A binder at this site had to cover hydrophobic side chains on two helices while accommodating the charged groups among them, mostly glutamates, which are costly to bury without a partner. The target was a LexA repressor DNA-binding domain-containing protein from Pseudomonas, and the binder was a 124-residue nanobody. All structures and binding changes were computed predictions, not measurements.

Target sequence: MPNEQEADMANDLTEGQRKVLLAVEAFMHENLYPPTRAELAEVLGMASHNGPQEHLVALEKKGYVKLIPGTARGIQVLRSSS

Starting nanobody: AVQLQASGGGFVQPGGSLRLSCAASGFDFRYAGMGWFRQAPGKEREFVSYILVVVGLTYYADSVKGRFTISRDNSKNTVYLQMNSLRAEDTATYYCAKKLRLSADIKPENFYYWGQGTQVTVSS

Here is the predicted structure of the unmutated complex.
């Protein structure tokens, strides 16, 4: 079915960036606070706690998130995936 | 309220296949972490498979890797467990479960919501 989640995402994101954004949104929705990089890496199955950081920086550049320095949960979603 | 309805169990010969379904309601299915567990008589409930629905990330117990596939259909709010190459040791009551919070931890104590079981019996 063409209505899969991939069809609902903005086309300007790489698959890795899209997965990170979706995981941040899901984490916030279920937990009511943003994930740490470590939690995000675990949810995404990444070996390094810094694994999501490159994607988060790209998401910030593209206007999907704001990254707040100096706090472990410093991710603010600005544009949702849907 | 969160509701999970497992179905699709049955009696099958070794080497056969079954597909289990878990229909879900009472939460936003796209954001859920959901899994399958199983329990044979006299044994502890054990992890089978897990899916983070939104990204389609899956995990499997070593004993089922290559034989079982977890998947989802967002339009039906349903998670599936396709079980191929079934063996006698796969005989158990199978339960679907949902985490209270999203995390990678697959231990049973981190799954708060549980469906009714569906029986899978693999015998000659």

Numbering ran sequentially along each chain, not by an antibody scheme. Each variant was made from the working design, the best nanobody up to that point.

Following Y31H, the target was predicted to be bound less well than by the starting design. Tyr31, in the binder's CDR1, had rested against target Ala26, His29 and Glu30. The variant could not be placed reliably, but histidine's smaller, more polar ring may have covered that helix less effectively.

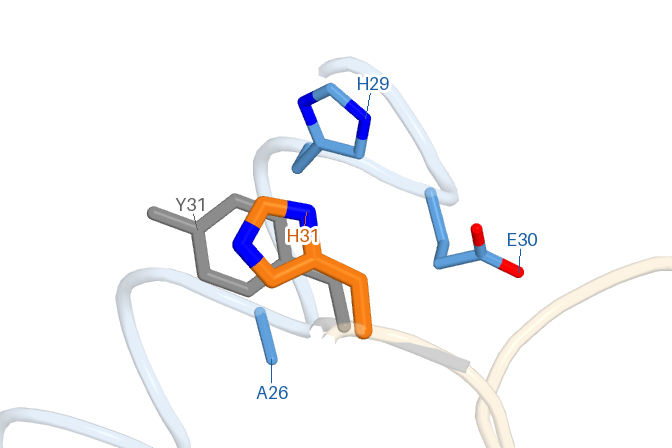
Y31H beside target Ala26, His29 and Glu30, with the old side chain gray, the new one orange and target residues blue. Here and below, any dashes link polar atoms that lie close in one sampled model; the discussion ignores those that don't recur across predictions.

According to the structural model, Y31I+V53I+V55I decreased binding. It removed the same aromatic ring and enlarged two CDR2 residues: Val55, which had leaned on target Lys19, and Val53, which had no consistent partner. The new arrangement was uncertain, and no single mutation could be blamed.

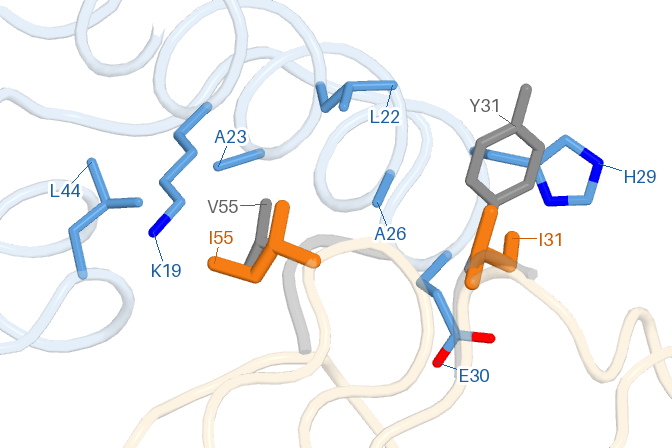
Y31I and V55I with target Lys19, Leu22, Ala26, His29 and Glu30.

The change R30N+Y31L+V55F loosened the binder's predicted hold. Binder Arg30 had made no lasting contact, so losing the tyrosine ring or crowding target Lys19 with phenylalanine seemed likelier causes, though no dependable complex emerged to show either. The starting nanobody remained the working design.

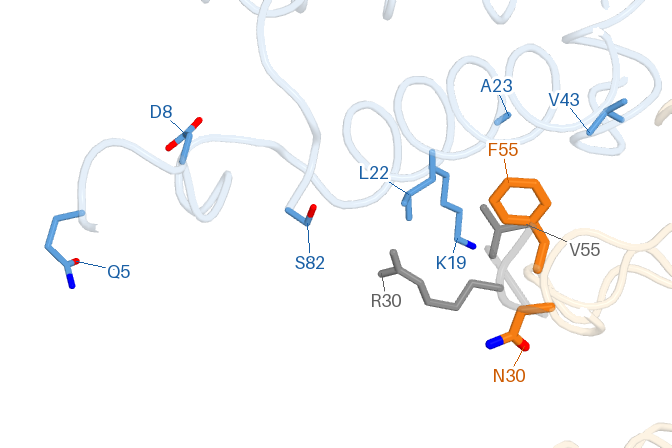
V55F and R30N with target Lys19, Leu22, Ala23 and Ser82.

Binding after R101L was predicted to be much stronger, and this variant became the working design. In CDR3, leucine lay against target Asn31 as arginine had. Nearby, binder Ser103 gained contact with target Phe27 and a hydrogen bond to Asn31, while binder Tyr31 reached target Glu25. Binder Leu52 and Ala104 let go of target Val43 and Glu42, respectively. The shorter, uncharged side chain may have let the loop settle more favorably.

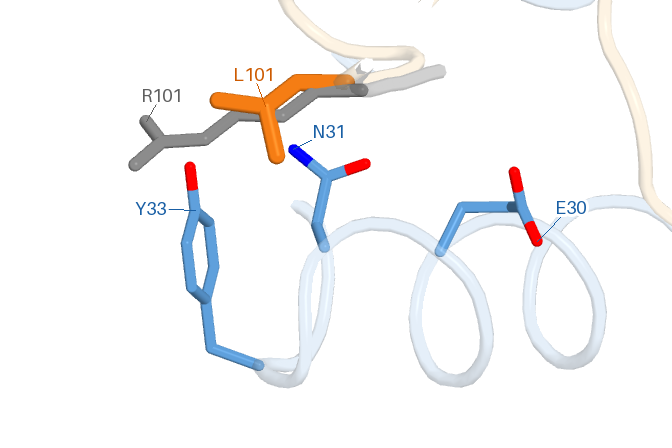
R101L beside target Glu30, Asn31 and Tyr33.

Following D28H+V54W+L100H, the target was expected to be bound far less well than by the working design. Binder Asp28 and Leu100 had only grazed target His29 and Glu30, whereas binder Val54 had sat against target Leu22. Tryptophan may have been too bulky there, but its effect was not isolated and its placement was unclear.

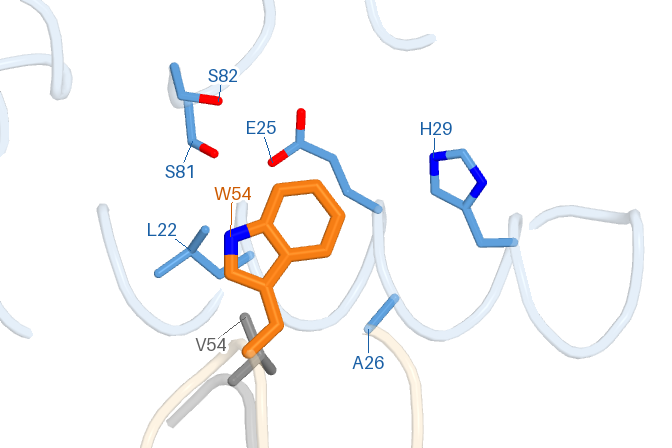
V54W near target Leu22, Glu25, Ala26 and His29.

In the model, S103T left binding essentially unaffected and was not kept. Binder Ser103 had touched target Phe27 and hydrogen-bonded to Asn31, while threonine merely brushed target Val43. Binder Ala104 regained contact with target Glu42, perhaps offsetting those losses.

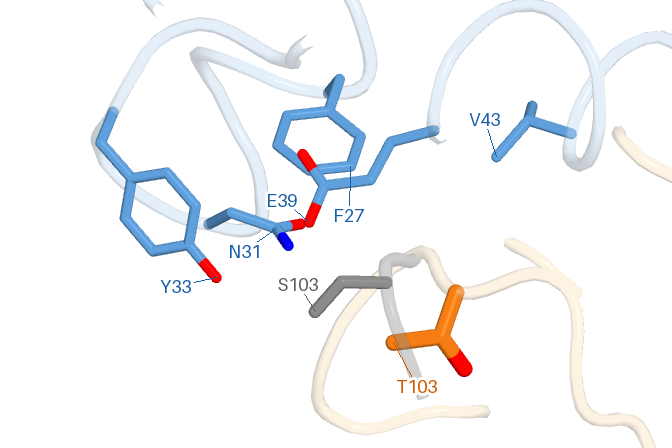
S103T among target Phe27, Asn31, Glu39 and Val43.

The change S103A made the predicted hold much looser, leaving no well-defined complex. Alanine lacked the hydroxyl with which serine could hydrogen-bond to target Asn31. Since threonine had been tolerated without that bond, a small polar side chain may have mattered more than the particular partner.

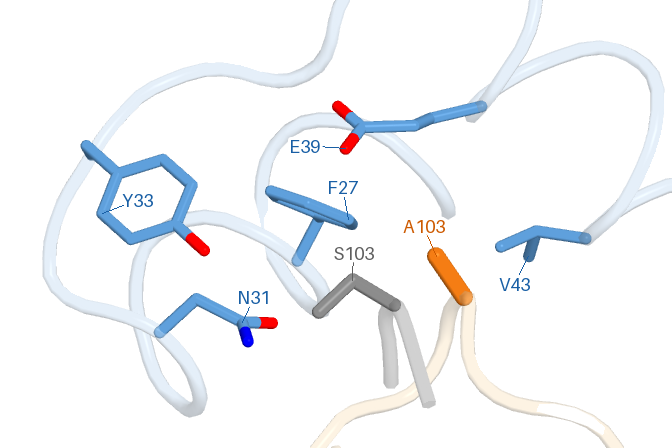
S103A among target Phe27, Asn31, Glu39 and Val43.

Computed binding after L57G was much weaker. Leu57, in CDR2, had made a hydrophobic contact with target Leu44. The model could not position this variant with confidence, but glycine presumably gave up that contact and made the backbone more flexible.

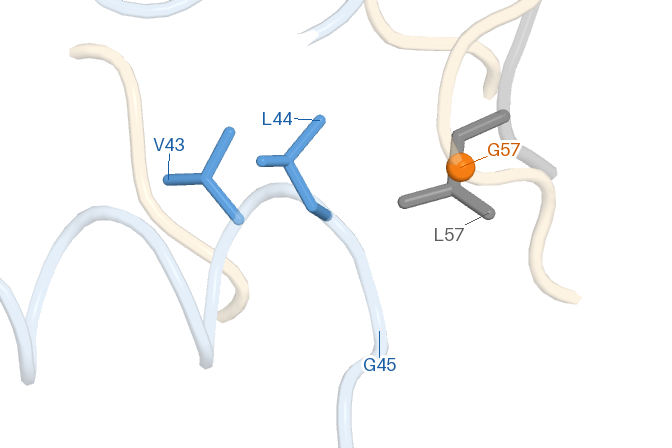
L57G opposite target Val43, Leu44 and Gly45.

Following L57F+L101T+L102Q, the target was predicted to be bound far less well, in no clear orientation. Binder Leu102 had covered target Ala26, Phe27 and Glu30, with a backbone hydrogen bond to Asn31. Polar glutamine may have suited that patch poorly, although the other two mutations also replaced leucines that had touched target Leu44 and Asn31.

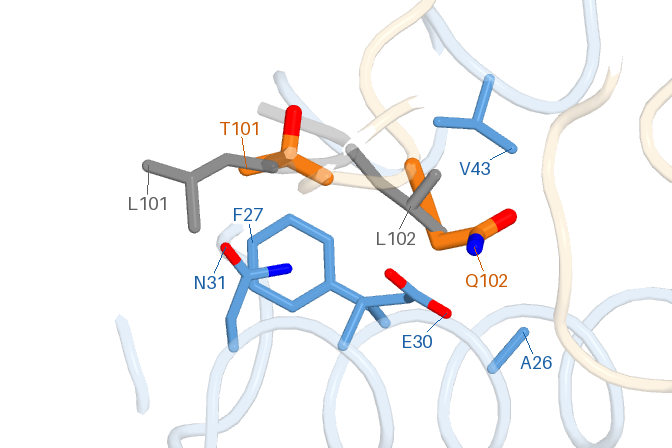
L102Q and L101T with target Ala26, Phe27, Glu30 and Asn31.

According to the model, K98D+L101S+L102K sharply decreased binding and left the geometry unresolved. Binder Lys98 had formed a salt bridge with target Glu30, which aspartate would tend to repel. Two contacting CDR3 leucines also became polar or charged, so any of the three mutations could have contributed.

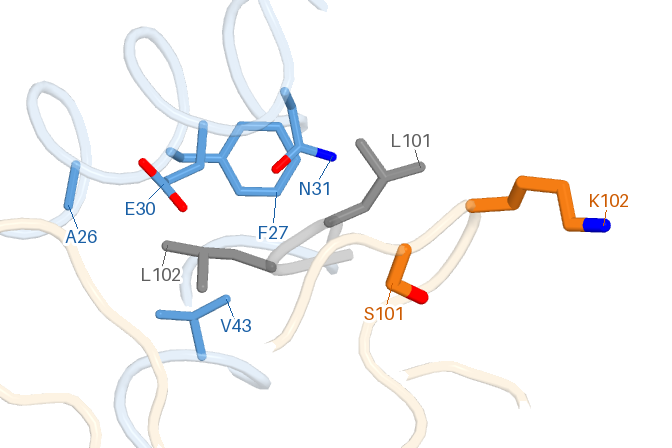
L102K and L101S, superimposed on the working design's pose, with target Ala26, Phe27, Glu30 and Asn31.

With the change L100F, the predicted hold was about the same, and the working design kept its leucine. Both side chains only skimmed target Glu30, suggesting that this CDR3 position offered a larger ring little to pack against.

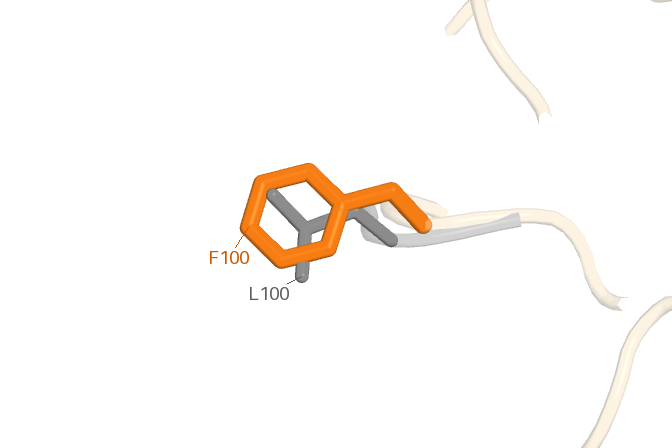
L100F, with no target residue near enough to be drawn.

Binding after L57F+L101M+L102D was predicted to be much weaker, with no trustworthy placement. Aspartate would have put a negative charge where binder Leu102 had met target Ala26, Phe27 and the acidic Glu30. That plausible penalty could not be separated from the mutations facing target Leu44 and Asn31.

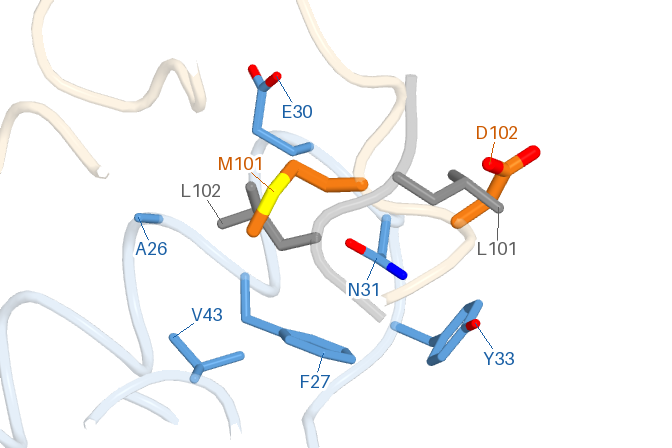
L102D and L101M, superimposed on the working design's pose, with target Ala26, Phe27, Glu30 and Asn31.

Following L101R+S103T+D105P, the target was predicted to be bound better, and all three mutations entered the working design. In CDR3, the restored Arg101 barely reached target Glu30, Thr103 nestled against target Phe27, Glu39 and Glu42, and Pro105, like the aspartate before it, had no steady partner.

Elsewhere, binder Asp28 closed on target His29, and binder Tyr59 hydrogen-bonded to the backbone of target Leu44. Binder Leu102 left target Phe27 and moved its backbone hydrogen bond from target Asn31 to Glu30, while binder Lys98 lost its salt bridge. Threonine alone had been neutral and arginine had earlier been inferior to leucine, so proline may have reshaped the loop to suit them, but it was never tested alone.

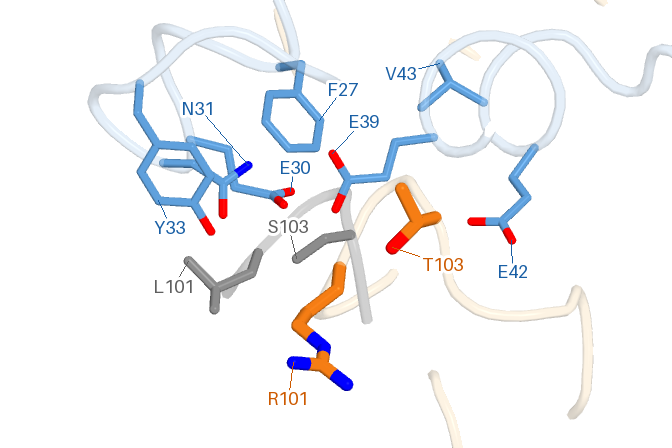
S103T and L101R with target Phe27, Glu30, Asn31, Glu39 and Glu42.

The model indicated that L102R greatly decreased binding. Binder Leu102 had lain over target Ala26 and Glu30. No convincing complex was obtained, but a long, charged side chain apparently could not replace that compact nonpolar contact, even with a glutamate nearby.

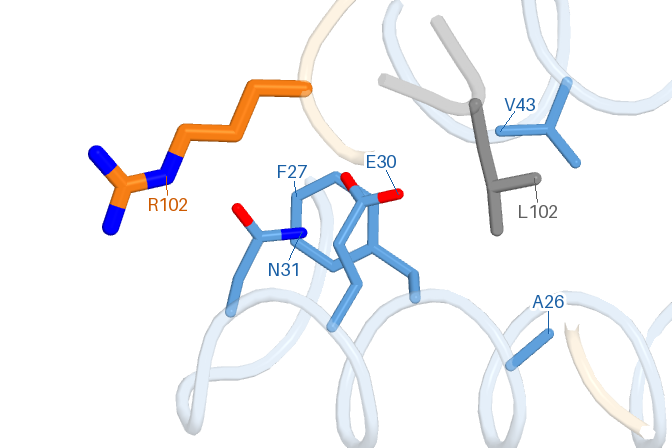
L102R, superimposed on the working design's pose, with target Ala26, Phe27 and Glu30.

The change Y31S greatly loosened the predicted hold. Binder Tyr31 had spanned target Glu25, Ala26 and His29, whereas serine reached only Ala26. Binder Tyr59 lost its hydrogen bond to target Leu44 and binder Thr103 lost target Glu42, though binder Leu52 regained target Val43. A hydroxyl without the ring seemed unable to cover this helix.

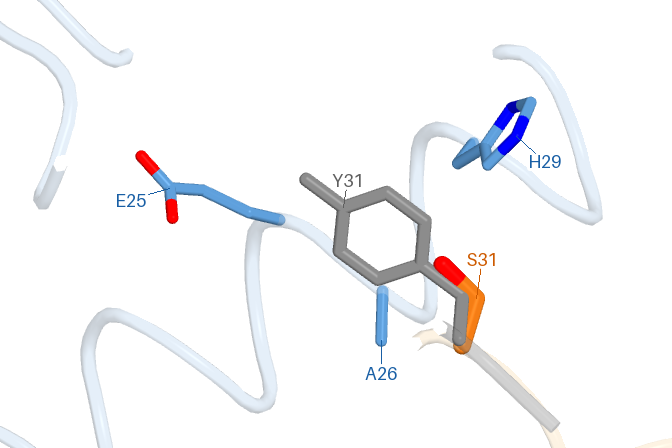
Y31S beside target Glu25, Ala26 and His29.

Modelled binding after R30H+Y31P+R101F was much weaker, and the orientation was uncertain. Binder Arg30 had only glanced off target Leu22, Ser81 and Ser82, as binder Arg101 had off target Glu30. Proline, which removed the tyrosine ring and constrained CDR1, was the likeliest cause, though not an isolated one.

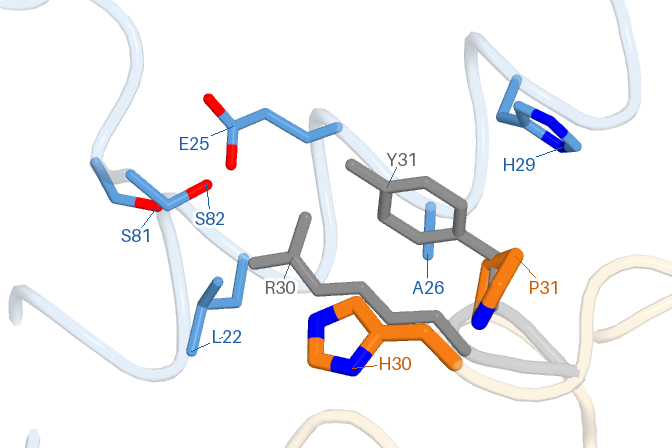
Y31P and R30H with target Leu22, Glu25, Ala26, His29, Ser81 and Ser82.

The best design overall came from L101R+S103T+D105P and differed from the start only by S103T+D105P, since position 101 had returned to arginine. It was predicted to bind far better than the start, with moderate confidence in its interface.

Final nanobody: AVQLQASGGGFVQPGGSLRLSCAASGFDFRYAGMGWFRQAPGKEREFVSYILVVVGLTYYADSVKGRFTISRDNSKNTVYLQMNSLRAEDTATYYCAKKLRLTAPIKPENFYYWGQGTQVTVSS

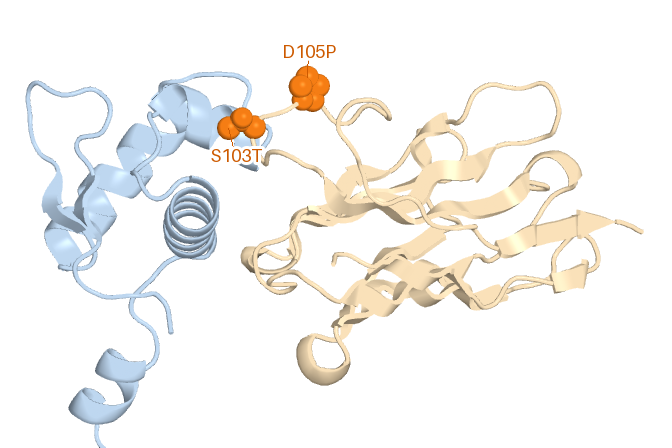
The final complex, with the target pale blue, the binder pale orange and side chains that differ from the start as orange spheres.

The predictions favored a binder with tyrosine at 31 across target Glu25, Ala26 and His29, leucine at 57 against target Leu44, and leucine at 102 over target Ala26 and Glu30. At binder position 103 they favored a small hydroxyl-bearing residue, with threonine meeting target Phe27, Glu39 and Glu42 when accompanied by binder Arg101 and Pro105. In the starting loop, leucine had been preferred at 101. Binder Val54 and Val55 covered target Leu22 and Lys19, and binder Asp28 and Tyr59 hydrogen-bonded to target His29 and the Leu44 backbone, although none of these four was varied alone.

The predictions disfavored smaller side chains at binder positions 31 and 57, alanine at 103, and charge at 102. Despite the target's glutamates, they favored close packing supported by hydrogen bonds, and the best modelled interface had no salt bridge.